Student: The target is a LmrA/YxaF-like C-terminal domain protein, a transcriptional regulator from Saccharopolyspora.

Target sequence: MATVALEASAESPQVRTACDDAYRSWLRQLTTKFEEWGVTRAEQRAVAALSMLEGALLLCRVQRGLTPLQTVADQLVELLTAARTEES

Starting nanobody, numbered sequentially along the chain: QVQLQESGGGLVQAGGSLRLSCAASGSISLIFATGWYRQAPGKQRELVAAIFSNGATLYANSVKGRFTISRDNAANTVYLQMNSLKPEDTAVYYCNVLTVSRPPGLPDYWGQGTQVTVSS

Modelled complex:
Amino acid sequence: MATVALEASAESPQVRTACDDAYRSWLRQLTTKFEEWGVTRAEQRAVAALSMLEGALLLCRVQRGLTPLQTVADQLVELLTAARTEES
Amino acid sequence: QVQLQESGGGLVQAGGSLRLSCAASGSISLIFATGWYRQAPGKQRELVAAIFSNGATLYANSVKGRFTISRDNAANTVYLQMNSLKPEDTAVYYCNVLTVSRPPGLPDYWGQGTQVTVSS
């Protein structure tokens, strides 16, 4: 999914604009959620979180299972929890 | 698509207790976080408590020590136990579930809200 979106966006301005709009929408929603949770630097951390989740989904396809997603989600919670404590 | 069923609101005297429930059903790859929010008339919505996929929790300072969020994984249900209720806890309480889905995304879902009224 992410790999196809990147390759297709390089070949077509219309696909590039649609992919960019979708990612911006996700980042805005995730940034808002992180702000509500008291996470500092919410926008930068939302970018990192989305990247981790996309990577986890790629691994799930390769491994044909959900274990990578569960692992990454748990790690992400630990990072976000530290981001509240570290900055407050 | 995810459906949320909230229950447990109502009218209670100050010092009393209520337990809110939020049951999630539908096509879910993973629930990343479940949160309880509240909105009193004339105020902005605020986070009350959240529980994450790994069991970690957080609480608003105004409810620490009085409210407990918990999860029953077998029932796919999250609870908010509210003790030592005060009139200032009066609000509509909303459940919010943040999921991870296929195709990739982080959609969240909101319950319809349940009224909690604490009389003095």

Tutor: Every structure and outcome here is a computer prediction, not a laboratory measurement.

Student: The first step changes the binder with F52→S in CDR2 and N96→Y in CDR3. F52 lies against target W37 and V77, and N96 hydrogen-bonds to target K33. What happens?

Tutor: The variant is predicted to bind far worse, and the model cannot place it reliably. Serine removes a hydrophobic ring and tyrosine adds bulk at a polar contact; either could be responsible.

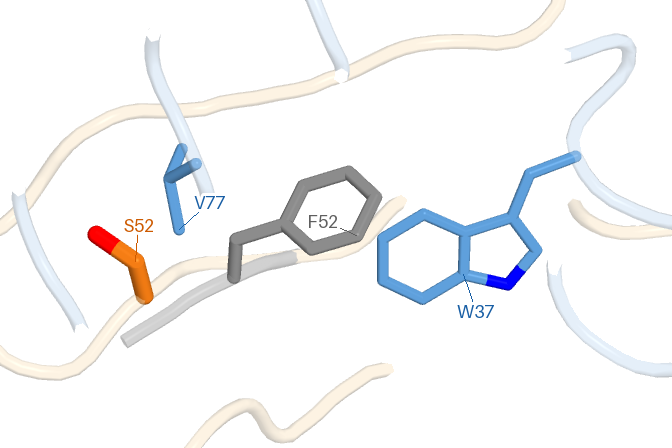
F52→S beside target W37 and V77, with the old side chain gray, the new one orange and target residues blue. Here and below, any dashes link polar atoms that lie close in one sampled model; the description keeps to bonds found in a majority of the models.

Student: Back on the starting sequence, what about N54→R and V100→F? N54 touches target D74 and V77, while V100 meets target L69.

Tutor: Predicted binding is worse. R54 gains a salt bridge to D74 but leaves V77, and F100 adds target L53. Binder F32 also loses target L80, so the larger side chains may disturb the surrounding fit.

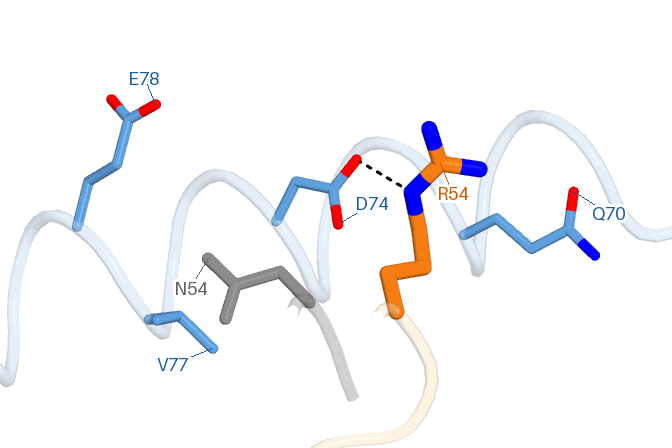
N54→R with target Q70, D74, V77 and E78.

Student: And N54→M with G105→W? That CDR3 glycine only grazes target W26.

Tutor: This pair is less likely to bind, by the model. No dependable pose emerges, so contacts cannot explain why.

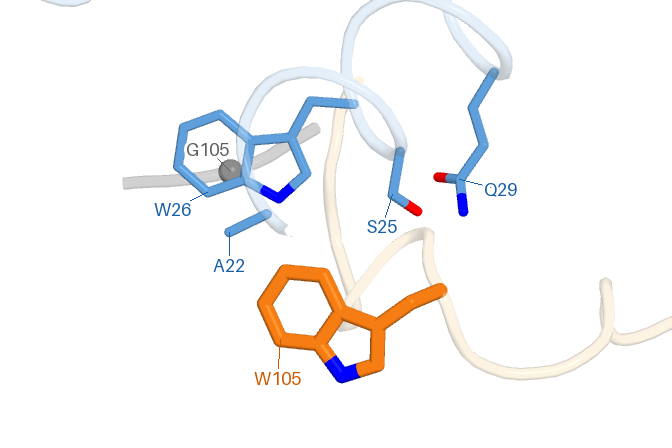
G105→W, overlaid on the earlier pose, with target A22, S25, W26 and Q29.

Student: Next come L58→I and G105→L. L58, in CDR2, rests on target W37 and R84.

Tutor: The design is predicted to bind better and becomes the parent sequence. I58 keeps the same partners, while L105 reaches target W26, L50, L53, E54 and L57. Filling that largely hydrophobic patch is a plausible reason, although the changes come together. Binder F52 and A56 also pick up target T81.

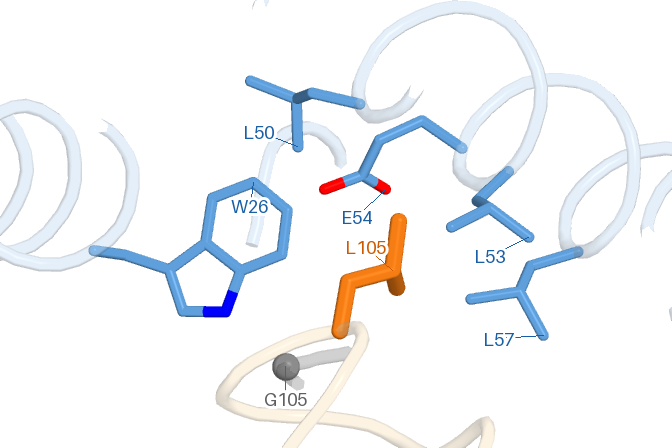
G105→L among target W26, L50, L53, E54 and L57.

Student: From that parent, how do N54→I and I58→E fare? N54 now touches just target V77, and I58 sits against target W37 and R84.

Tutor: Far worse, the prediction says, with no trustworthy pose. Glutamate might pair with R84, but it also puts a charge beside the tryptophan ring. I54 could share the blame.

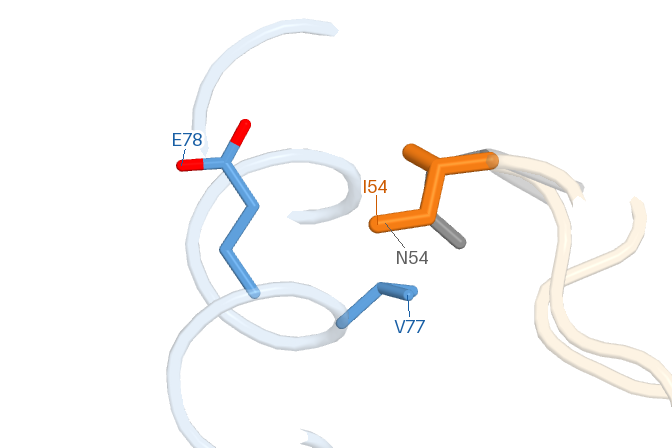
N54→I near target V77 and E78.

Student: Consider L98→R and R102→K, both in CDR3. L98 contacts target K33 and W37, and R102 brushes target L57.

Tutor: The variant is much less likely to bind, by the model, and it docks differently. R98 hydrogen-bonds to target Q70, while K102 lands on W37. Arginine probably suits the original site poorly, between a positive lysine and an aromatic ring.

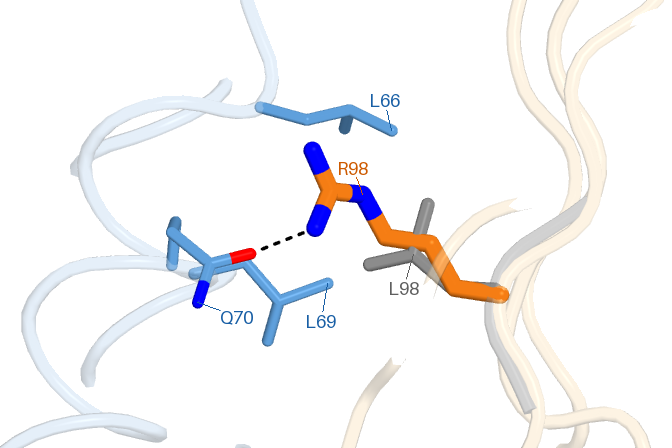
L98→R, with the old binder overlaid on the new pose, near target L66, L69 and Q70.

Student: What of F52→A and L106→F? F52 covers target W37, V77 and T81; L106 meets target L30 and L53.

Tutor: Predicted binding falls sharply. F106 keeps both leucine partners, but A52 hardly reaches even V77. The missing ring at 52 is the likelier cause.

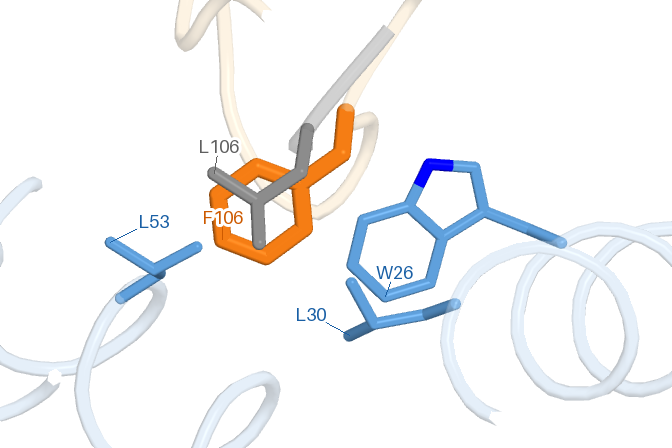
L106→F with target W26, L30 and L53.

Student: Suppose F52→R goes with N96→W, replacing the ring on target W37 and the hydrogen-bond partner of target K33.

Tutor: That is predicted to bind far worse, and its placement is uncertain. A charge on a hydrophobic surface and a bulky ring at a small polar site are both plausible liabilities.

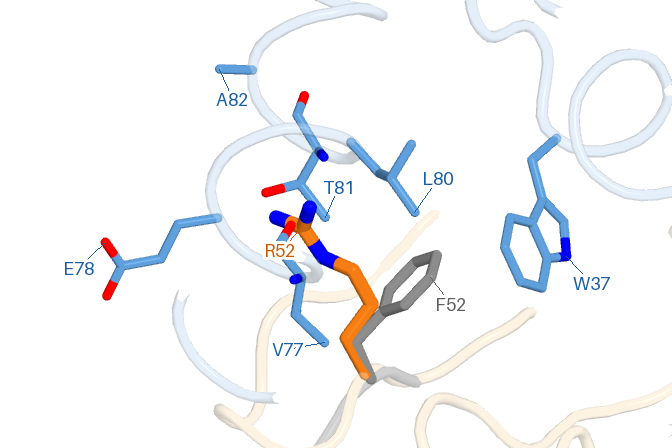
F52→R, overlaid on the earlier pose, near target W37, V77, L80 and T81.

Student: Now P104→S and L105→Y. P104 leans on target W26, and L105 occupies the neighboring leucine-rich patch.

Tutor: The model expects about the same binding, so the parent sequence stays. S104 nearly loses W26, while Y105 keeps the leucine's partners and adds a hydrogen bond to target E54. The effects may cancel, or both may be small.

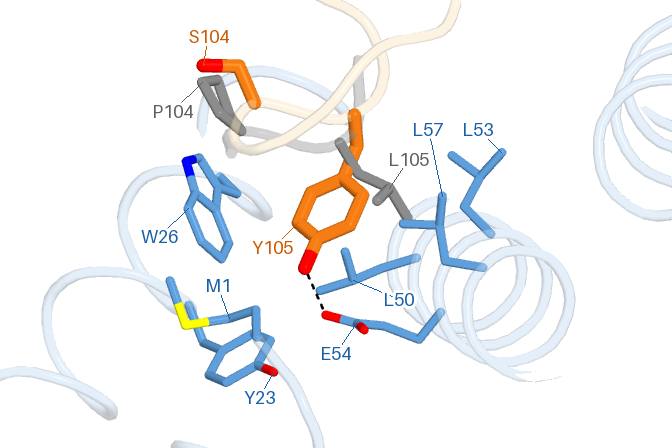
L105→Y and P104→S with target W26, L50, L53, E54 and L57.

Student: How about F52→L with N96→P, again at the contacts with target W37, V77 and K33?

Tutor: By the model, binding is far less likely, and no pose is convincing. Leucine stays hydrophobic but lacks the flat ring. Proline loses the hydrogen-bonding side chain and may distort the base of CDR3, so this does not isolate leucine's effect.

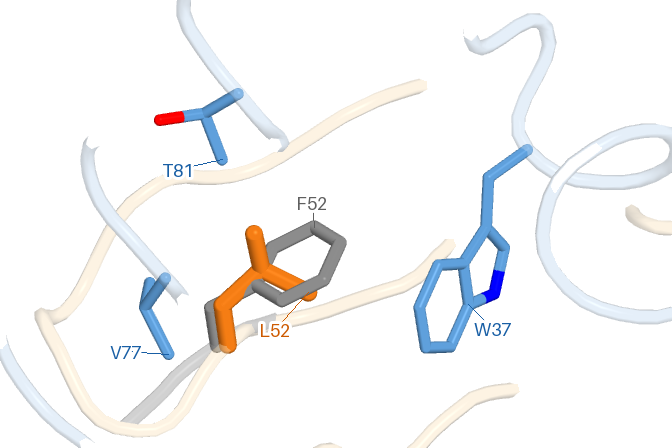
F52→L, overlaid on the earlier pose, with target W37, V77 and T81.

Student: Then F32→L and L105→T? F32, in CDR1, spans target W37, A73, L76, V77 and L80, while L105 fills the patch by target W26.

Tutor: Predicted binding is essentially unchanged, and the parent is kept. L32 retains only A73 and V77, and T105 only W26. Binder P104 shifts onto target L53 and L57, perhaps compensating. The contacts don't fully explain this tolerance, but neither original residue looks indispensable.

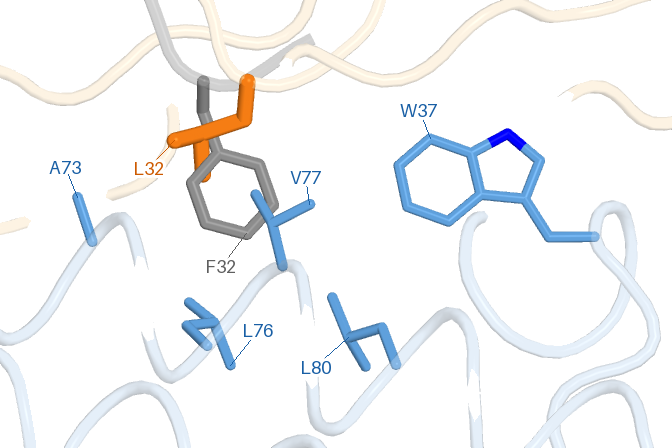
F32→L with target W37, A73, L76, V77 and L80.

Student: Take A56→M and D108→V. A56 touches target T81, and D108 forms a salt bridge with target K33.

Tutor: The pair is predicted to bind much worse. M56 still meets T81, but V108 only skims target Q29 and K33. Losing the lysine's charge partner is the most likely explanation.

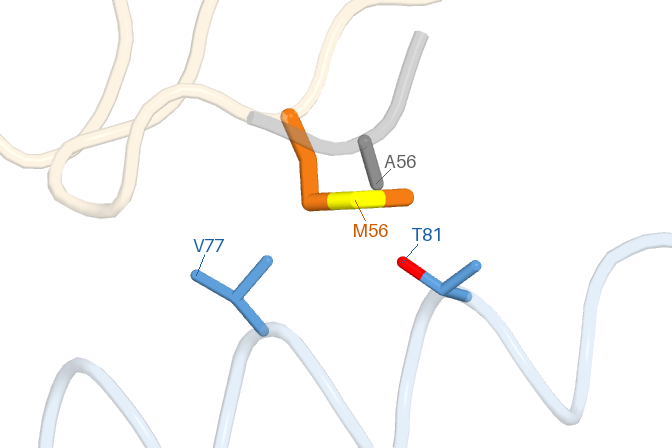
A56→M beside target V77 and T81.

Student: What follows from binder L30→H and P103→V? This CDR1 leucine contacts target Q70, and P103 has only a faint contact with target M1.

Tutor: This design is more likely to bind, by the model, and is the new parent sequence. H30 keeps Q70 and hydrogen-bonds to target D74, while V103 has no consistent partner. Binder N54 also gains a hydrogen bond to target E78. Better contact along this helix may help, though an effect of V103 on loop shape is possible.

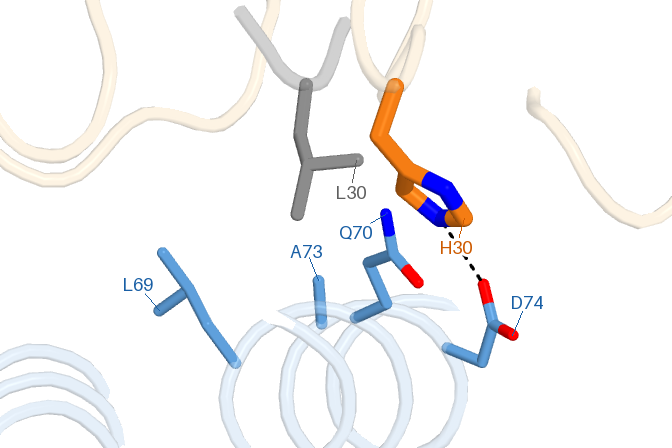
Binder L30→H with target L69, Q70, A73 and D74.

Student: On this parent, what do F52→R and L106→Q do? F52 still covers target W37, V77 and T81, and L106 now touches target W26 and L53.

Tutor: They make predicted binding far worse, leaving no reliable pose. Both put polar groups against largely hydrophobic surfaces, which probably costs favorable packing.

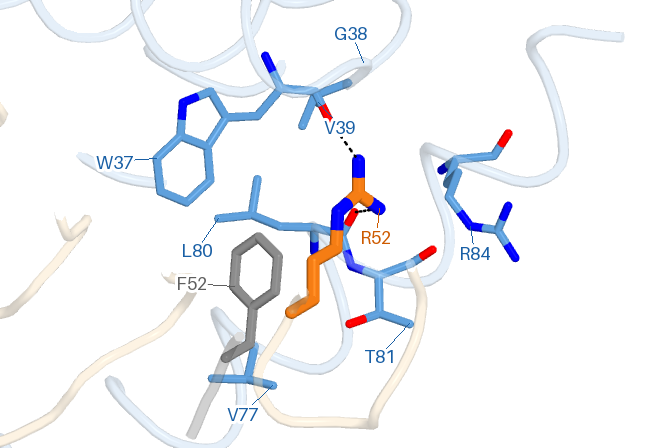
F52→R near target W37, V77, L80, T81 and R84.

Student: And A56→S with N96→L, where the old residues meet target T81 and K33, respectively?

Tutor: Binding becomes much less likely, by the model, which settles on no clear arrangement. Serine is a modest change, whereas leucine cannot accept the lysine's hydrogen bond. Suspicion falls on 96, this time with F52 intact.

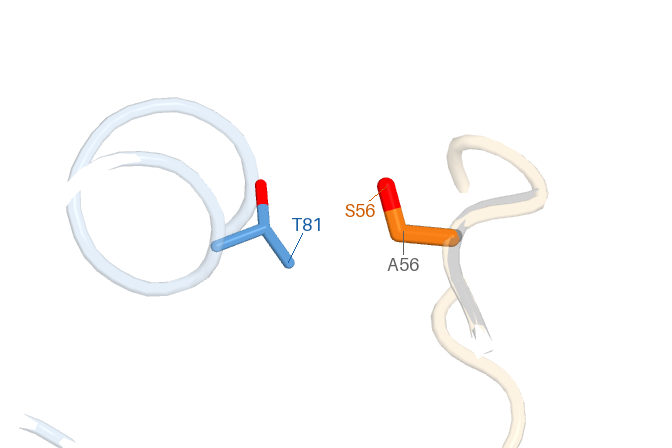
A56→S, overlaid on the earlier pose, beside target T81.

Student: Next are H30→F and A56→T. H30 touches target Q70 and hydrogen-bonds to target D74; A56 lies by target T81.

Tutor: The result is predicted to bind better, and both changes enter the parent sequence. F30 lies along target L69, Q70 and A73, and T56 meets target V77. Broader packing may outweigh the lost hydrogen bond. The framework contacts shift too: binder Y37 trades hydrogen bonds with target K33 and E36 for one with target W37, and binder R45 gains a salt bridge to E36. Binder Y59 adds a backbone hydrogen bond with target R84, so the credit is hard to divide.

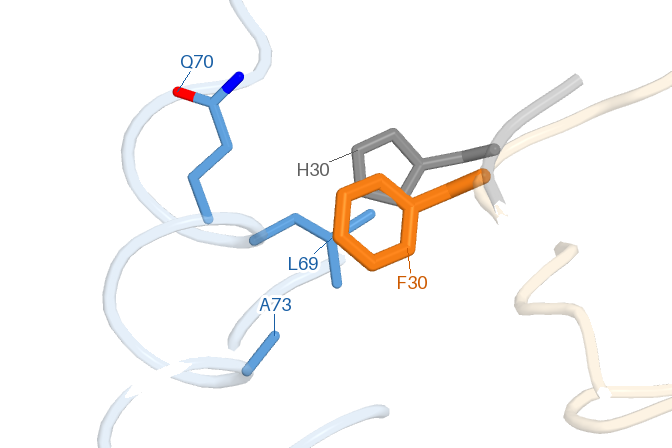
H30→F, with the old binder overlaid on the new pose, by target L69, Q70 and A73.

Student: What about F52→K and L105→V? Here F52 contacts target W37 and V77, and L105 contacts target W26, L50 and E54.

Tutor: The prediction is for far worse binding. K52 keeps V77 and hydrogen-bonds to target T81 but loses W37, and nearby CDR2 contacts with target V77 and R84 disappear. V105 touches L50 and L53. Since the similarly sized threonine was tolerated at 105, the lysine is the stronger suspect.

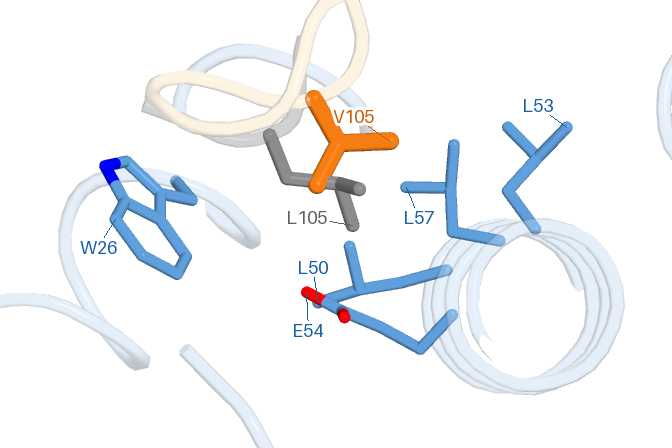
L105→V with target W26, L50, L53, E54 and L57.

Student: And R102→Y with L106→I? R102 sits near the likewise positive target R61, while L106 meets target L30 and L53.

Tutor: The variant is about as likely to bind, by the model, so the parent stands. Y102 removes the like-charge pairing, rests on R61 and target L57, and hydrogen-bonds to the L57 backbone. I106 contacts target W26, Q29, L30 and L50, with a backbone hydrogen bond to Q29. However, binder N61 loses its hydrogen bond to the target E86 backbone. The new contacts bring no clear net gain.

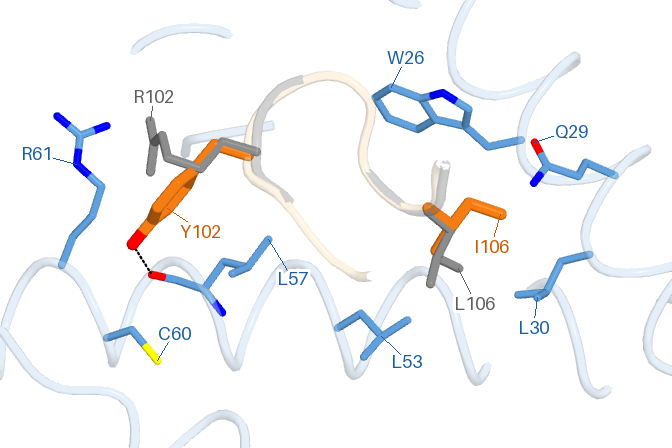
L106→I and R102→Y with target W26, Q29, L30, L53, L57 and R61.

Student: Which design is best overall?

Tutor: The current parent, carrying L30→F, A56→T, L58→I, P103→V and G105→L. It is predicted to bind far better than the start, and the model is confident in its interface.

Its sequence is: QVQLQESGGGLVQAGGSLRLSCAASGSISFIFATGWYRQAPGKQRELVAAIFSNGTTIYANSVKGRFTISRDNAANTVYLQMNSLKPEDTAVYYCNVLTVSRVPLLPDYWGQGTQVTVSS

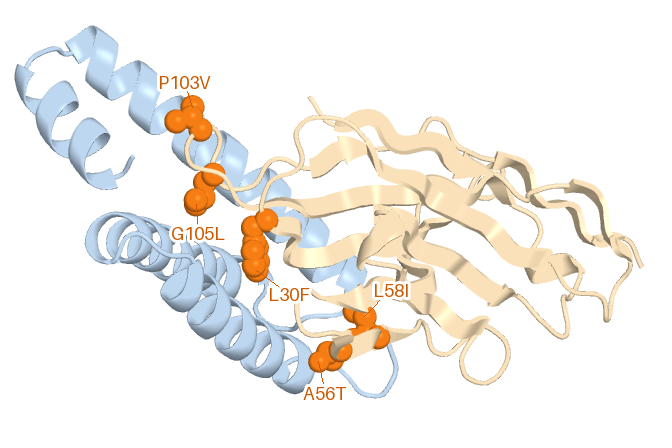
The final complex, with the target pale blue, the binder pale orange and side chains that differ from the start as orange spheres.

Student: So what does this target want from a binder?

Tutor: The predictions favor hydrophobic cover over target W37 and V77, supplied by binder F32, F52, I58 and L98, with T56 alongside. They also favor polar partners for target K33: a hydrogen bond from N96 and a salt bridge from D108. Phenylalanine at binder 30 suits the helix around target L69 and A73, and leucines at 105 and 106 suit the patch around target W26, L50 and L53. Positions 32 and 105 allow some variation, and tyrosine at 102 with isoleucine at 106 is tolerated.

The predictions argue against replacing F52, N96 or D108, enlarging N54, or putting charges at 58 or 98. Because changes always come in pairs, these are inferences, best supported at 52 and 96, where every variant is predicted to bind far worse. They also caution against giving up hydrophobic contact in the center for a new hydrogen bond or salt bridge.